Q: The target is a thioredoxin-like fold domain-containing protein from a Thorarchaeota archaeon.

Target sequence: MPGDNAFIPYHSTTSLPLPSGKVRRIHTPGGLALKPTLYLFTQDGCANCPAAKAVVNEAFEGSDVQVRTMDLREMDSDLEYILLEHQIFVASTPAIIVENNGSMKLLYSGKIPDVETIRREVREFR

Starting nanobody, numbered sequentially: QVQLVESGGGSVQAGGSLRLSCAASGRTSSIKAIAWFRQAPGKERENVAVILLSDDNAYYAESVKGRFTISRDNAKNTVYLQMNSLKPEDTAVYYCAAKTSGRGIVFSYSYYDYWGQGTQVTVSS

In silico complex, binder last:
Amino acid sequence: MPGDNAFIPYHSTTSLPLPSGKVRRIHTPGGLALKPTLYLFTQDGCANCPAAKAVVNEAFEGSDVQVRTMDLREMDSDLEYILLEHQIFVASTPAIIVENNGSMKLLYSGKIPDVETIRREVREFR
Amino acid sequence: QVQLVESGGGSVQAGGSLRLSCAASGRTSSIKAIAWFRQAPGKERENVAVILLSDDNAYYAESVKGRFTISRDNAKNTVYLQMNSLKPEDTAVYYCAAKTSGRGIVFSYSYYDYWGQGTQVTVSS
Repeated sequence: MPGDNAFIPYHSTTSLPLPSGKVRRIHTPGGLALKPTLYLFTQDGCANCPAAKAVVNEAFEGSDVQVRTMDLREMDSDLEYILLEHQIFVASTPAIIVENNGSMKLLYSGKIPDVETIRREVREFR
Repeated sequence: QVQLVESGGGSVQAGGSLRLSCAASGRTSSIKAIAWFRQAPGKERENVAVILLSDDNAYYAESVKGRFTISRDNAKNTVYLQMNSLKPEDTAVYYCAAKTSGRGIVFSYSYYDYWGQGTQVTVSS
């Protein structure tokens, strides 16, 4: 019998080891389609953060975009590592970051988009 | 237990350069990261650049990438911010800050335990 080195995975997933010891799954191109995640980072004393929350809620309420609003102090070391690996630095708030299929992009820092603009930007992000 | 002293601020014309220094003293072995923050009148404080002391990896706000460089001199416990191609929008008080906890996020100013008194940078048209 030939050796059993013919195992070929039928579905490819790239895994990113994280500081906590957990593993983040990163789907490669050609995998299952994923729905985007939108991060809205806030902090105490952020004058524009209430308006940013309102825009993001209006834009994506009831949609398939997963919105995660969090204070910078709620960011754990795993998420920080992921952002820094993508060269994303949160310098000011509100900060709006989109993630889909292992890709991430900082859309806004210290600024608030209008609803239709951010809908289009997230729709176009793959 | 950690003291930070900024220097190198001043006035320059747009397009000019300045180099800020942050001298650390006291229990400097406890420092995990040093950052520069800035605050213009009527604006919120923003994080400009961070250097991680474990590996000297540096990170920059988008508004300063390609123009500013953070670096350090290990022998002198000093961190520098080289600011090139300065714009009027860079006018602010610049603060260095030190994070001594291994916990928390380098982005948030609330995790920085020690702060300098600030140095004024003014960029005129």

A: All structures and binding effects here are computed estimates, untested by experiment.

Q: Is the nanobody predicted to bind better or worse after Tyr59Val + Ser110Tyr?

A: Much worse. Binder Tyr59, in CDR2, originally rests against target Leu84 and Phe89, while Ser110, in CDR3, grazes target Arg73. The candidate has no reliable modeled placement, so neither swap can be singled out.

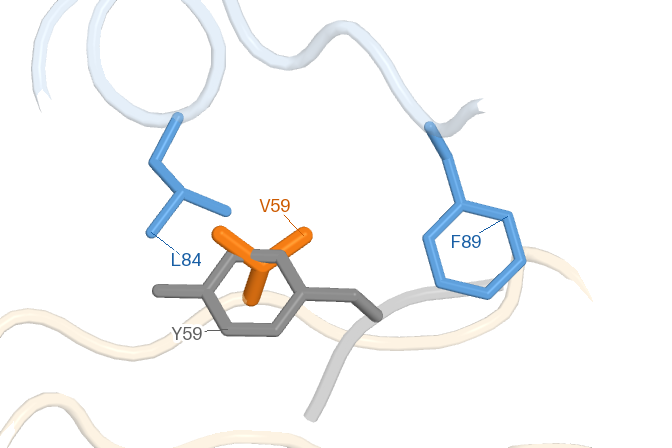
Tyr59Val beside target Leu84 and Phe89, with the old side chain gray, the new one orange and target residues blue. In every panel, a dashed line is a polar contact in that particular model; the text counts only contacts that most of the models share.

Q: Might Leu52Phe + Phe107Leu + Ser108Phe be expected to bind more poorly?

A: Yes, far more poorly, with no dependable binding arrangement. Binder Leu52 has no stable contact to lose, and Ser108 touches target Leu72. Phe107, however, lies among target Met75, Leu83, Leu84, Phe89 and Val90, a hydrophobic patch that leucine may fill less well.

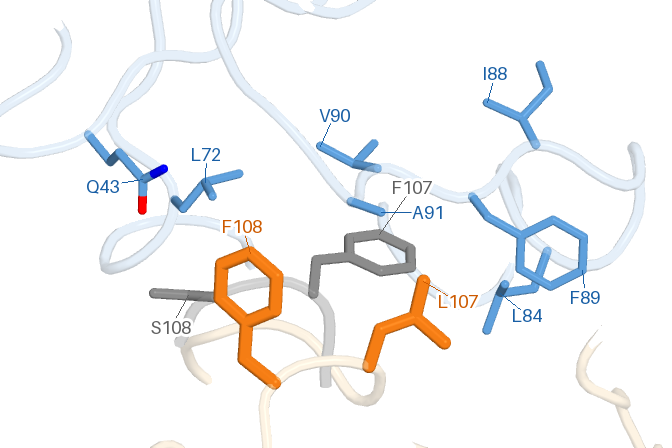
Phe107Leu + Ser108Phe near target Leu72, Leu84, Phe89 and Val90.

Q: Does Tyr59Phe + Gly104Arg + Val106Ile raise, lower or preserve predicted binding?

A: It raises it, and this becomes the working design. Binder Phe59 still meets target Leu84 and Phe89, so the hydroxyl seems dispensable. Arg104 only brushes target Glu80, and Ile106 keeps a backbone hydrogen bond to it. Binder Glu46 now reaches target Ala91, and Tyr109 reaches target Gln43 and Asp44, though Phe107 leaves target Leu83. Which swap helps is unresolved.

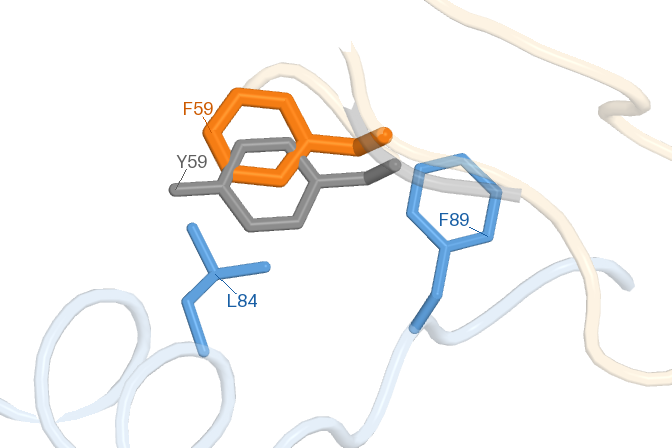
Tyr59Phe beside target Leu84 and Phe89.

Q: Should binding be better or worse after Val50Ala + Phe59Ile + Ser110Leu?

A: Much worse, apparently, and no convincing complex emerges. Binder Val50 and Phe59 both touch target Phe89, so shrinking them together may leave that ring poorly covered. The swap at 110, beside target Arg73, could also contribute.

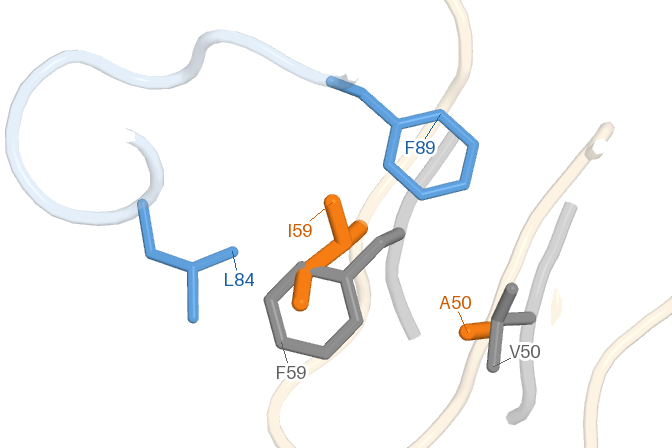
Phe59Ile + Val50Ala near target Leu84 and Phe89.

Q: Would you expect Phe59Arg + Tyr111Asp to weaken binding?

A: No, predicted binding is similar, and the working design stays. Binder Arg59 still lies against target Leu84 and Phe89, perhaps using its long carbon chain in place of a ring. Asp111 loses tyrosine's contact and hydrogen bond with target Arg73, while framework Glu44 gains contact with target Asn48 and Gly110.

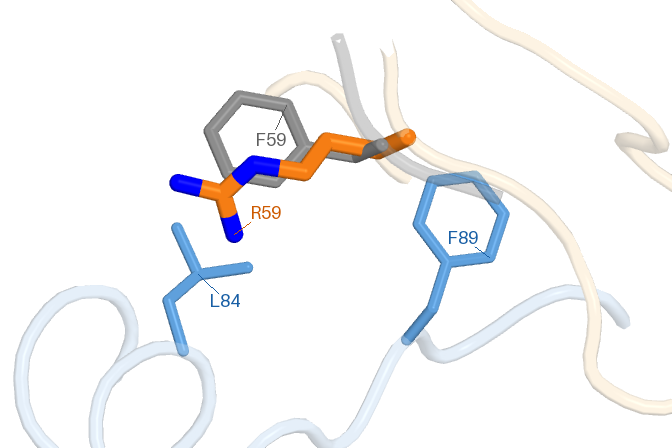
Phe59Arg beside target Leu84 and Phe89.

Q: What does Ile34Met + Ile105Asn do to predicted binding?

A: It improves it, and both swaps carry forward. Binder residue 34, in CDR1, has no steady target contact either way. Ile105 touches target Met75, Asp76 and Glu80; asparagine keeps Glu80 and hydrogen-bonds to the backbone of target Leu72. That polar anchor plausibly helps, as may binder Ile106 newly meeting target Leu84.

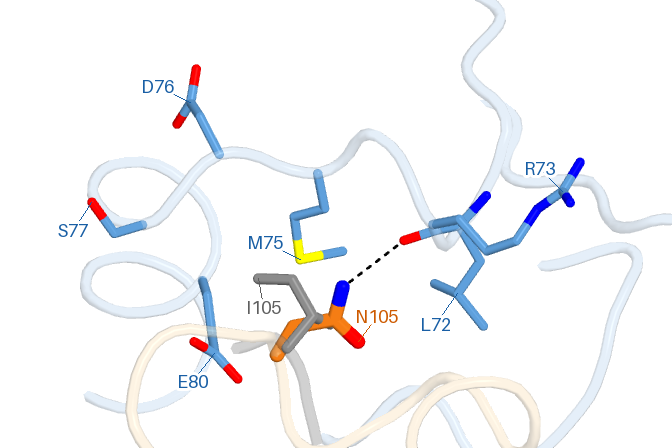
Ile105Asn near target Leu72, Met75, Asp76 and Glu80.

Q: Is the prediction better or worse with Asn105His + Ser108Met + Tyr109Leu?

A: Far worse, with no trustworthy placement. The swaps replace binder Asn105 and Tyr109, which hydrogen-bond to the target backbone at Leu72 and Asp44, and enlarge residue 108 beside target Leu72. Disturbing both anchors may be too much.

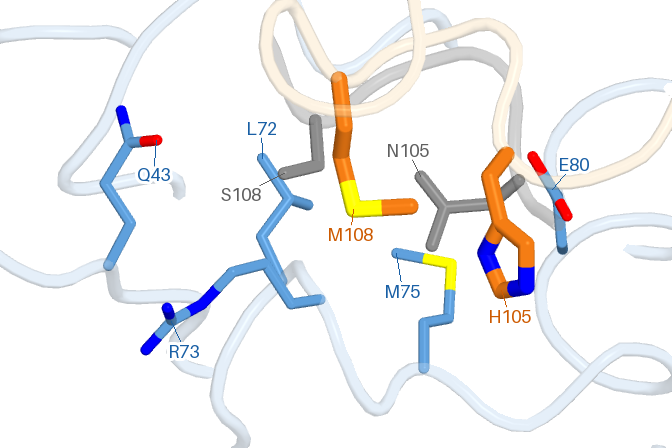
Asn105His + Ser108Met near target Gln43, Leu72, Arg73 and Glu80.

Q: Might Ile106Leu + Phe107Gly be expected to bind more poorly?

A: Yes, much more poorly. Binder Phe107 spans target Leu72, Met75, Leu84, Phe89 and Val90, whereas glycine merely skims target residues 89 to 91, presumably leaving a hydrophobic gap. Leu106 keeps the backbone bond to target Glu80 but loses Leu84, and binder Asn105 loses its hydrogen bond.

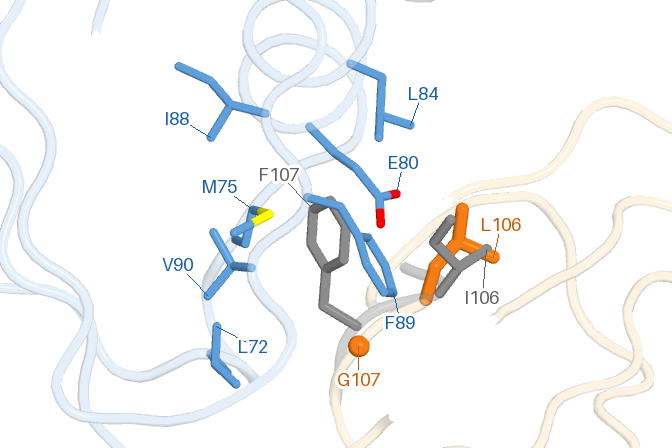
Phe107Gly + Ile106Leu near target Met75, Glu80, Leu84 and Phe89.

Q: Should Ser108Asp + Tyr111Asn raise, lower or preserve binding?

A: It should lower it sharply, and the docking becomes uncertain. Binder Tyr111 engages target Arg73, but an earlier candidate tolerates losing that. This casts suspicion, without proof, on putting a charge at binder 108, next to hydrophobic target Leu72.

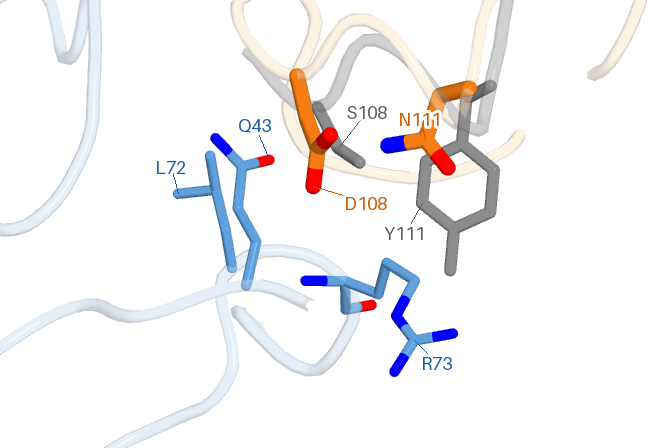
Ser108Asp + Tyr111Asn, laid onto the earlier design's pose, near target Gln43, Leu72 and Arg73.

Q: Is binding modeled as better or worse after Ser108Leu + Tyr109His?

A: Better, making this the working design. Where serine touches only target Leu72, binder Leu108 also reaches Gln43 and Arg73, probably filling the space more fully. His109 trades tyrosine's bond to the target Asp44 backbone for one to Gln43. Binder Asn105 gains target Met75, though Tyr111 loses its hydrogen bond. The two swaps' contributions cannot be separated.

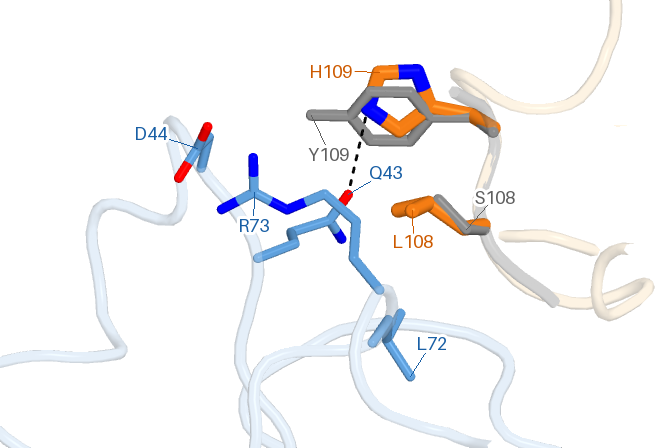
Ser108Leu + Tyr109His near target Gln43, Asp44, Leu72 and Arg73.

Q: Is poorer binding expected from Asn105Glu + Ile106Asp + Phe107Met?

A: Yes, far poorer. The nanobody shifts: its Glu105 makes no lasting contact, Asp106 only grazes target Glu80, and Met107 retains Glu80 but none of phenylalanine's hydrophobic partners. The new acids may be repelled by that glutamate.

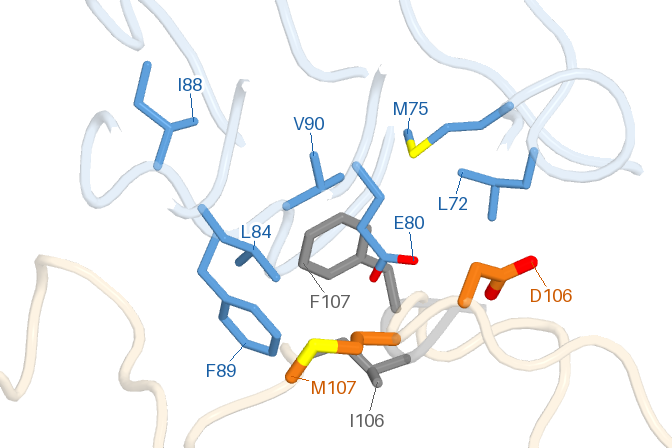
Phe107Met + Ile106Asp near target Met75, Glu80, Leu84 and Phe89.

Q: Which way does Phe107Ile + Leu108Glu move predicted binding?

A: Steeply down. Binder Ile107 keeps target Met75, Phe89 and Val90 and adds Leu72, but misses Glu80 and Leu84. Glu108 loses target Gln43 and, though beside Arg73, shows no salt bridge. Shorter reach and a poorly compensated charge could both matter.

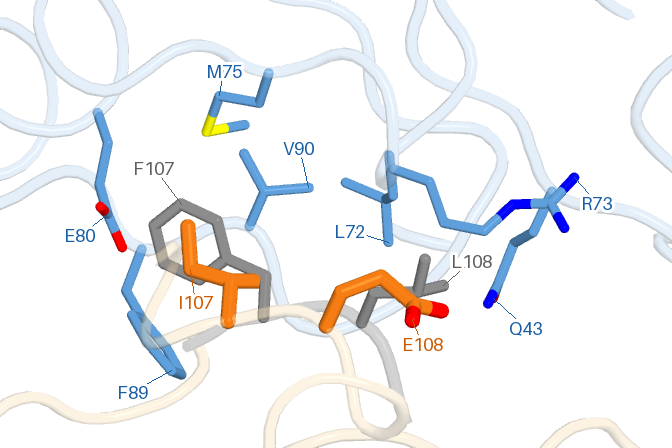
Phe107Ile + Leu108Glu near target Gln43, Leu72, Arg73 and Phe89.

Q: Should the nanobody bind better or worse after Asp56Gly + Ile106Leu + Phe107Leu?

A: Much worse, by prediction. Binder residue 56 stays out of steady contact. Leu107 meets target Leu72 and residues 89 to 91, giving up Met75, Glu80 and Leu84, and Leu106 also loses target Leu84. Framework Glu44 and Glu46 lose their contacts too, suggesting the disturbance spreads beyond the loop.

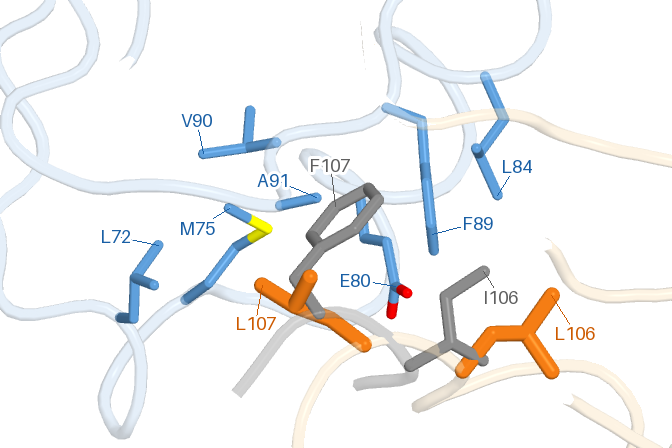
Phe107Leu + Ile106Leu near target Met75, Glu80, Leu84 and Phe89.

Q: Might Leu108Ile + Tyr111Asn be expected to weaken binding?

A: Yes, greatly. Binder Ile108 keeps target Leu72 and Arg73 but loses Gln43, while Asn111 lets go of Arg73. Isoleucine branches closer to the backbone than leucine and may fit less well, although the swap at 111 could share responsibility.

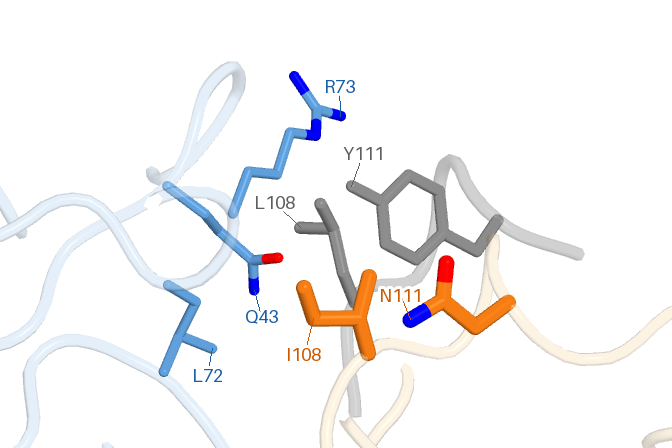
Leu108Ile + Tyr111Asn near target Gln43, Leu72 and Arg73.

Q: Does Phe107Leu + Leu108Asp raise, lower or preserve computed binding?

A: It lowers it greatly, leaving no credible placement. The binder gives up both the ring against target Met75, Leu84 and Phe89 and the leucine beside target Leu72. Losing neighboring hydrophobic supports is a plausible cause.

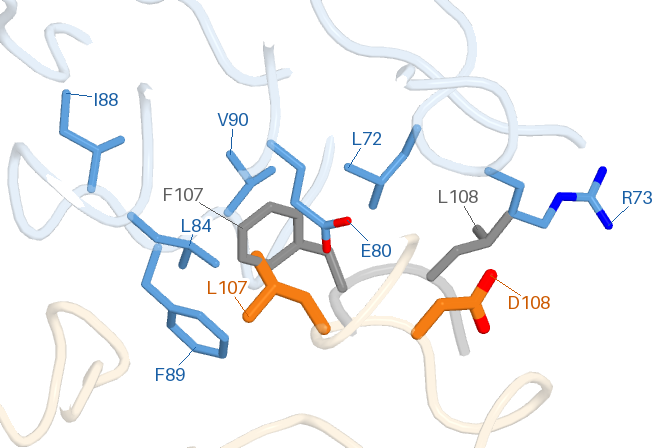
Phe107Leu + Leu108Asp near target Leu72, Arg73, Leu84 and Phe89.

Q: Is the forecast better or worse for Val50Leu + Asn105Gln + Tyr111Phe?

A: Far worse. Binder Leu50 still touches target Phe89, and Phe111 still touches target Arg73. The longer Gln105, however, loses the hydrogen bond to target Leu72, and framework contacts with target Ala47 and Ala91 fall away. Even conservative swaps may upset the spacing.

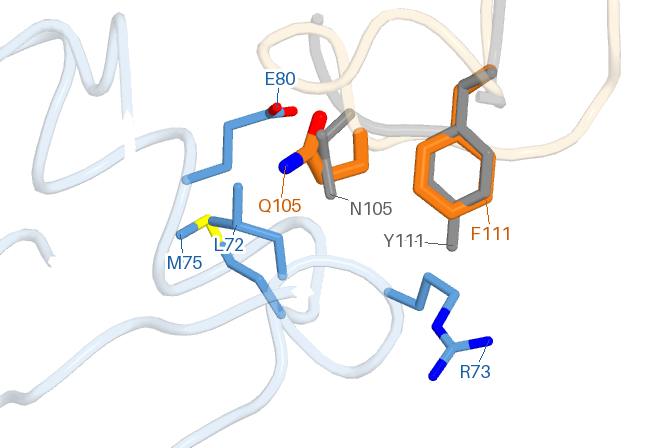
Asn105Gln + Tyr111Phe near target Leu72, Arg73, Met75 and Glu80.

Q: Would Phe107Trp + His109Ser be expected to bind more poorly?

A: Yes, much more poorly. Binder Trp107 keeps phenylalanine's partners and adds target Leu72 and Leu83, but Ser109 loses the hydrogen bond to target Gln43. Framework contacts with target Cys46 and Ala91 also slip. Either the lost bond or the bulkier ring could be responsible.

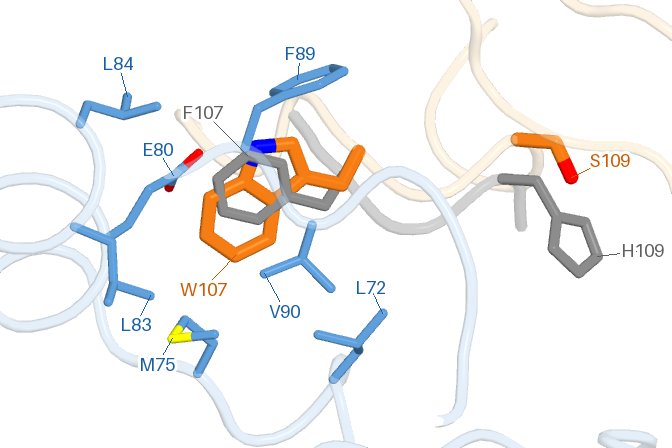
Phe107Trp + His109Ser near target Leu72, Met75, Leu83 and Phe89.

Q: Should Asn105Ile + Leu108Tyr + Tyr111Asp raise, lower or preserve binding?

A: It should lower it substantially. Binder Ile105 trades the hydrogen bond to target Leu72 for a backbone bond to Glu80, and Asp111 loses target Arg73. Tyr108 keeps leucine's partners. The contacts do not fully explain so large a drop.

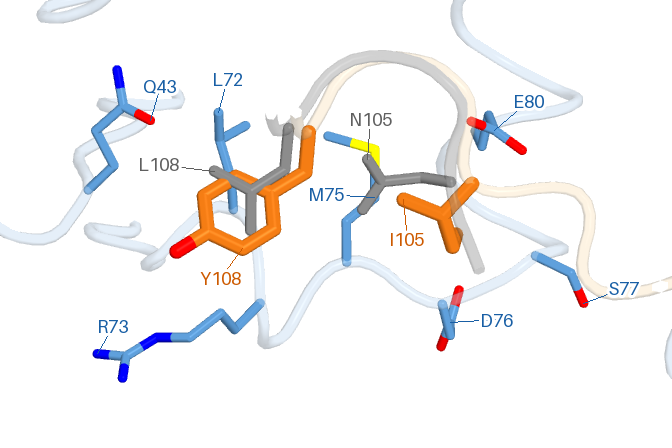
Asn105Ile + Leu108Tyr near target Gln43, Leu72, Arg73 and Glu80.

Q: Which design is best overall?

A: The working design, carrying Ile34Met + Tyr59Phe + Gly104Arg + Ile105Asn + Val106Ile + Ser108Leu + Tyr109His. It has a confidently modeled interface and is predicted to bind far better than the start.

Its sequence: QVQLVESGGGSVQAGGSLRLSCAASGRTSSIKAMAWFRQAPGKERENVAVILLSDDNAFYAESVKGRFTISRDNAKNTVYLQMNSLKPEDTAVYYCAAKTSGRRNIFLHSYYDYWGQGTQVTVSS

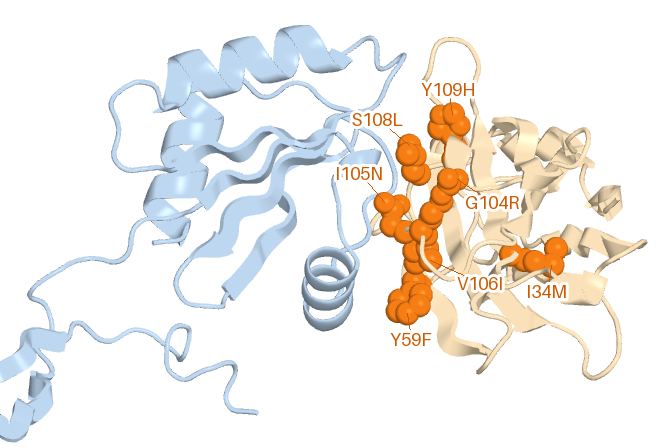
The whole final complex, with the target pale blue, the binder pale orange and side chains that differ from the start as orange spheres.

Q: What does this target want from a binder?

A: The predictions favor phenylalanine at binder 107, against target Met75, Leu84, Phe89 and Val90. Every candidate replacing it fares far worse, though always alongside other swaps. Around it, they favor a short hydrogen-bonding asparagine at 105 for the target Leu72 backbone, isoleucine at 106 for Leu84, leucine at 108 for Gln43, Leu72 and Arg73, and histidine at 109 to bond with Gln43.

Binder Val50 and a ring or long side chain at 59 cover target Phe89. Framework Glu44, Asn47 and Lys65 bond to the target backbone at Ala47, Ala91 and Gln87. Binder Tyr111 rests against target Arg73, though one candidate tolerates its loss.

The predictions disfavor combinations that put acids at binder 105, 106 or 108, shrink 107, or place valine or isoleucine at 59.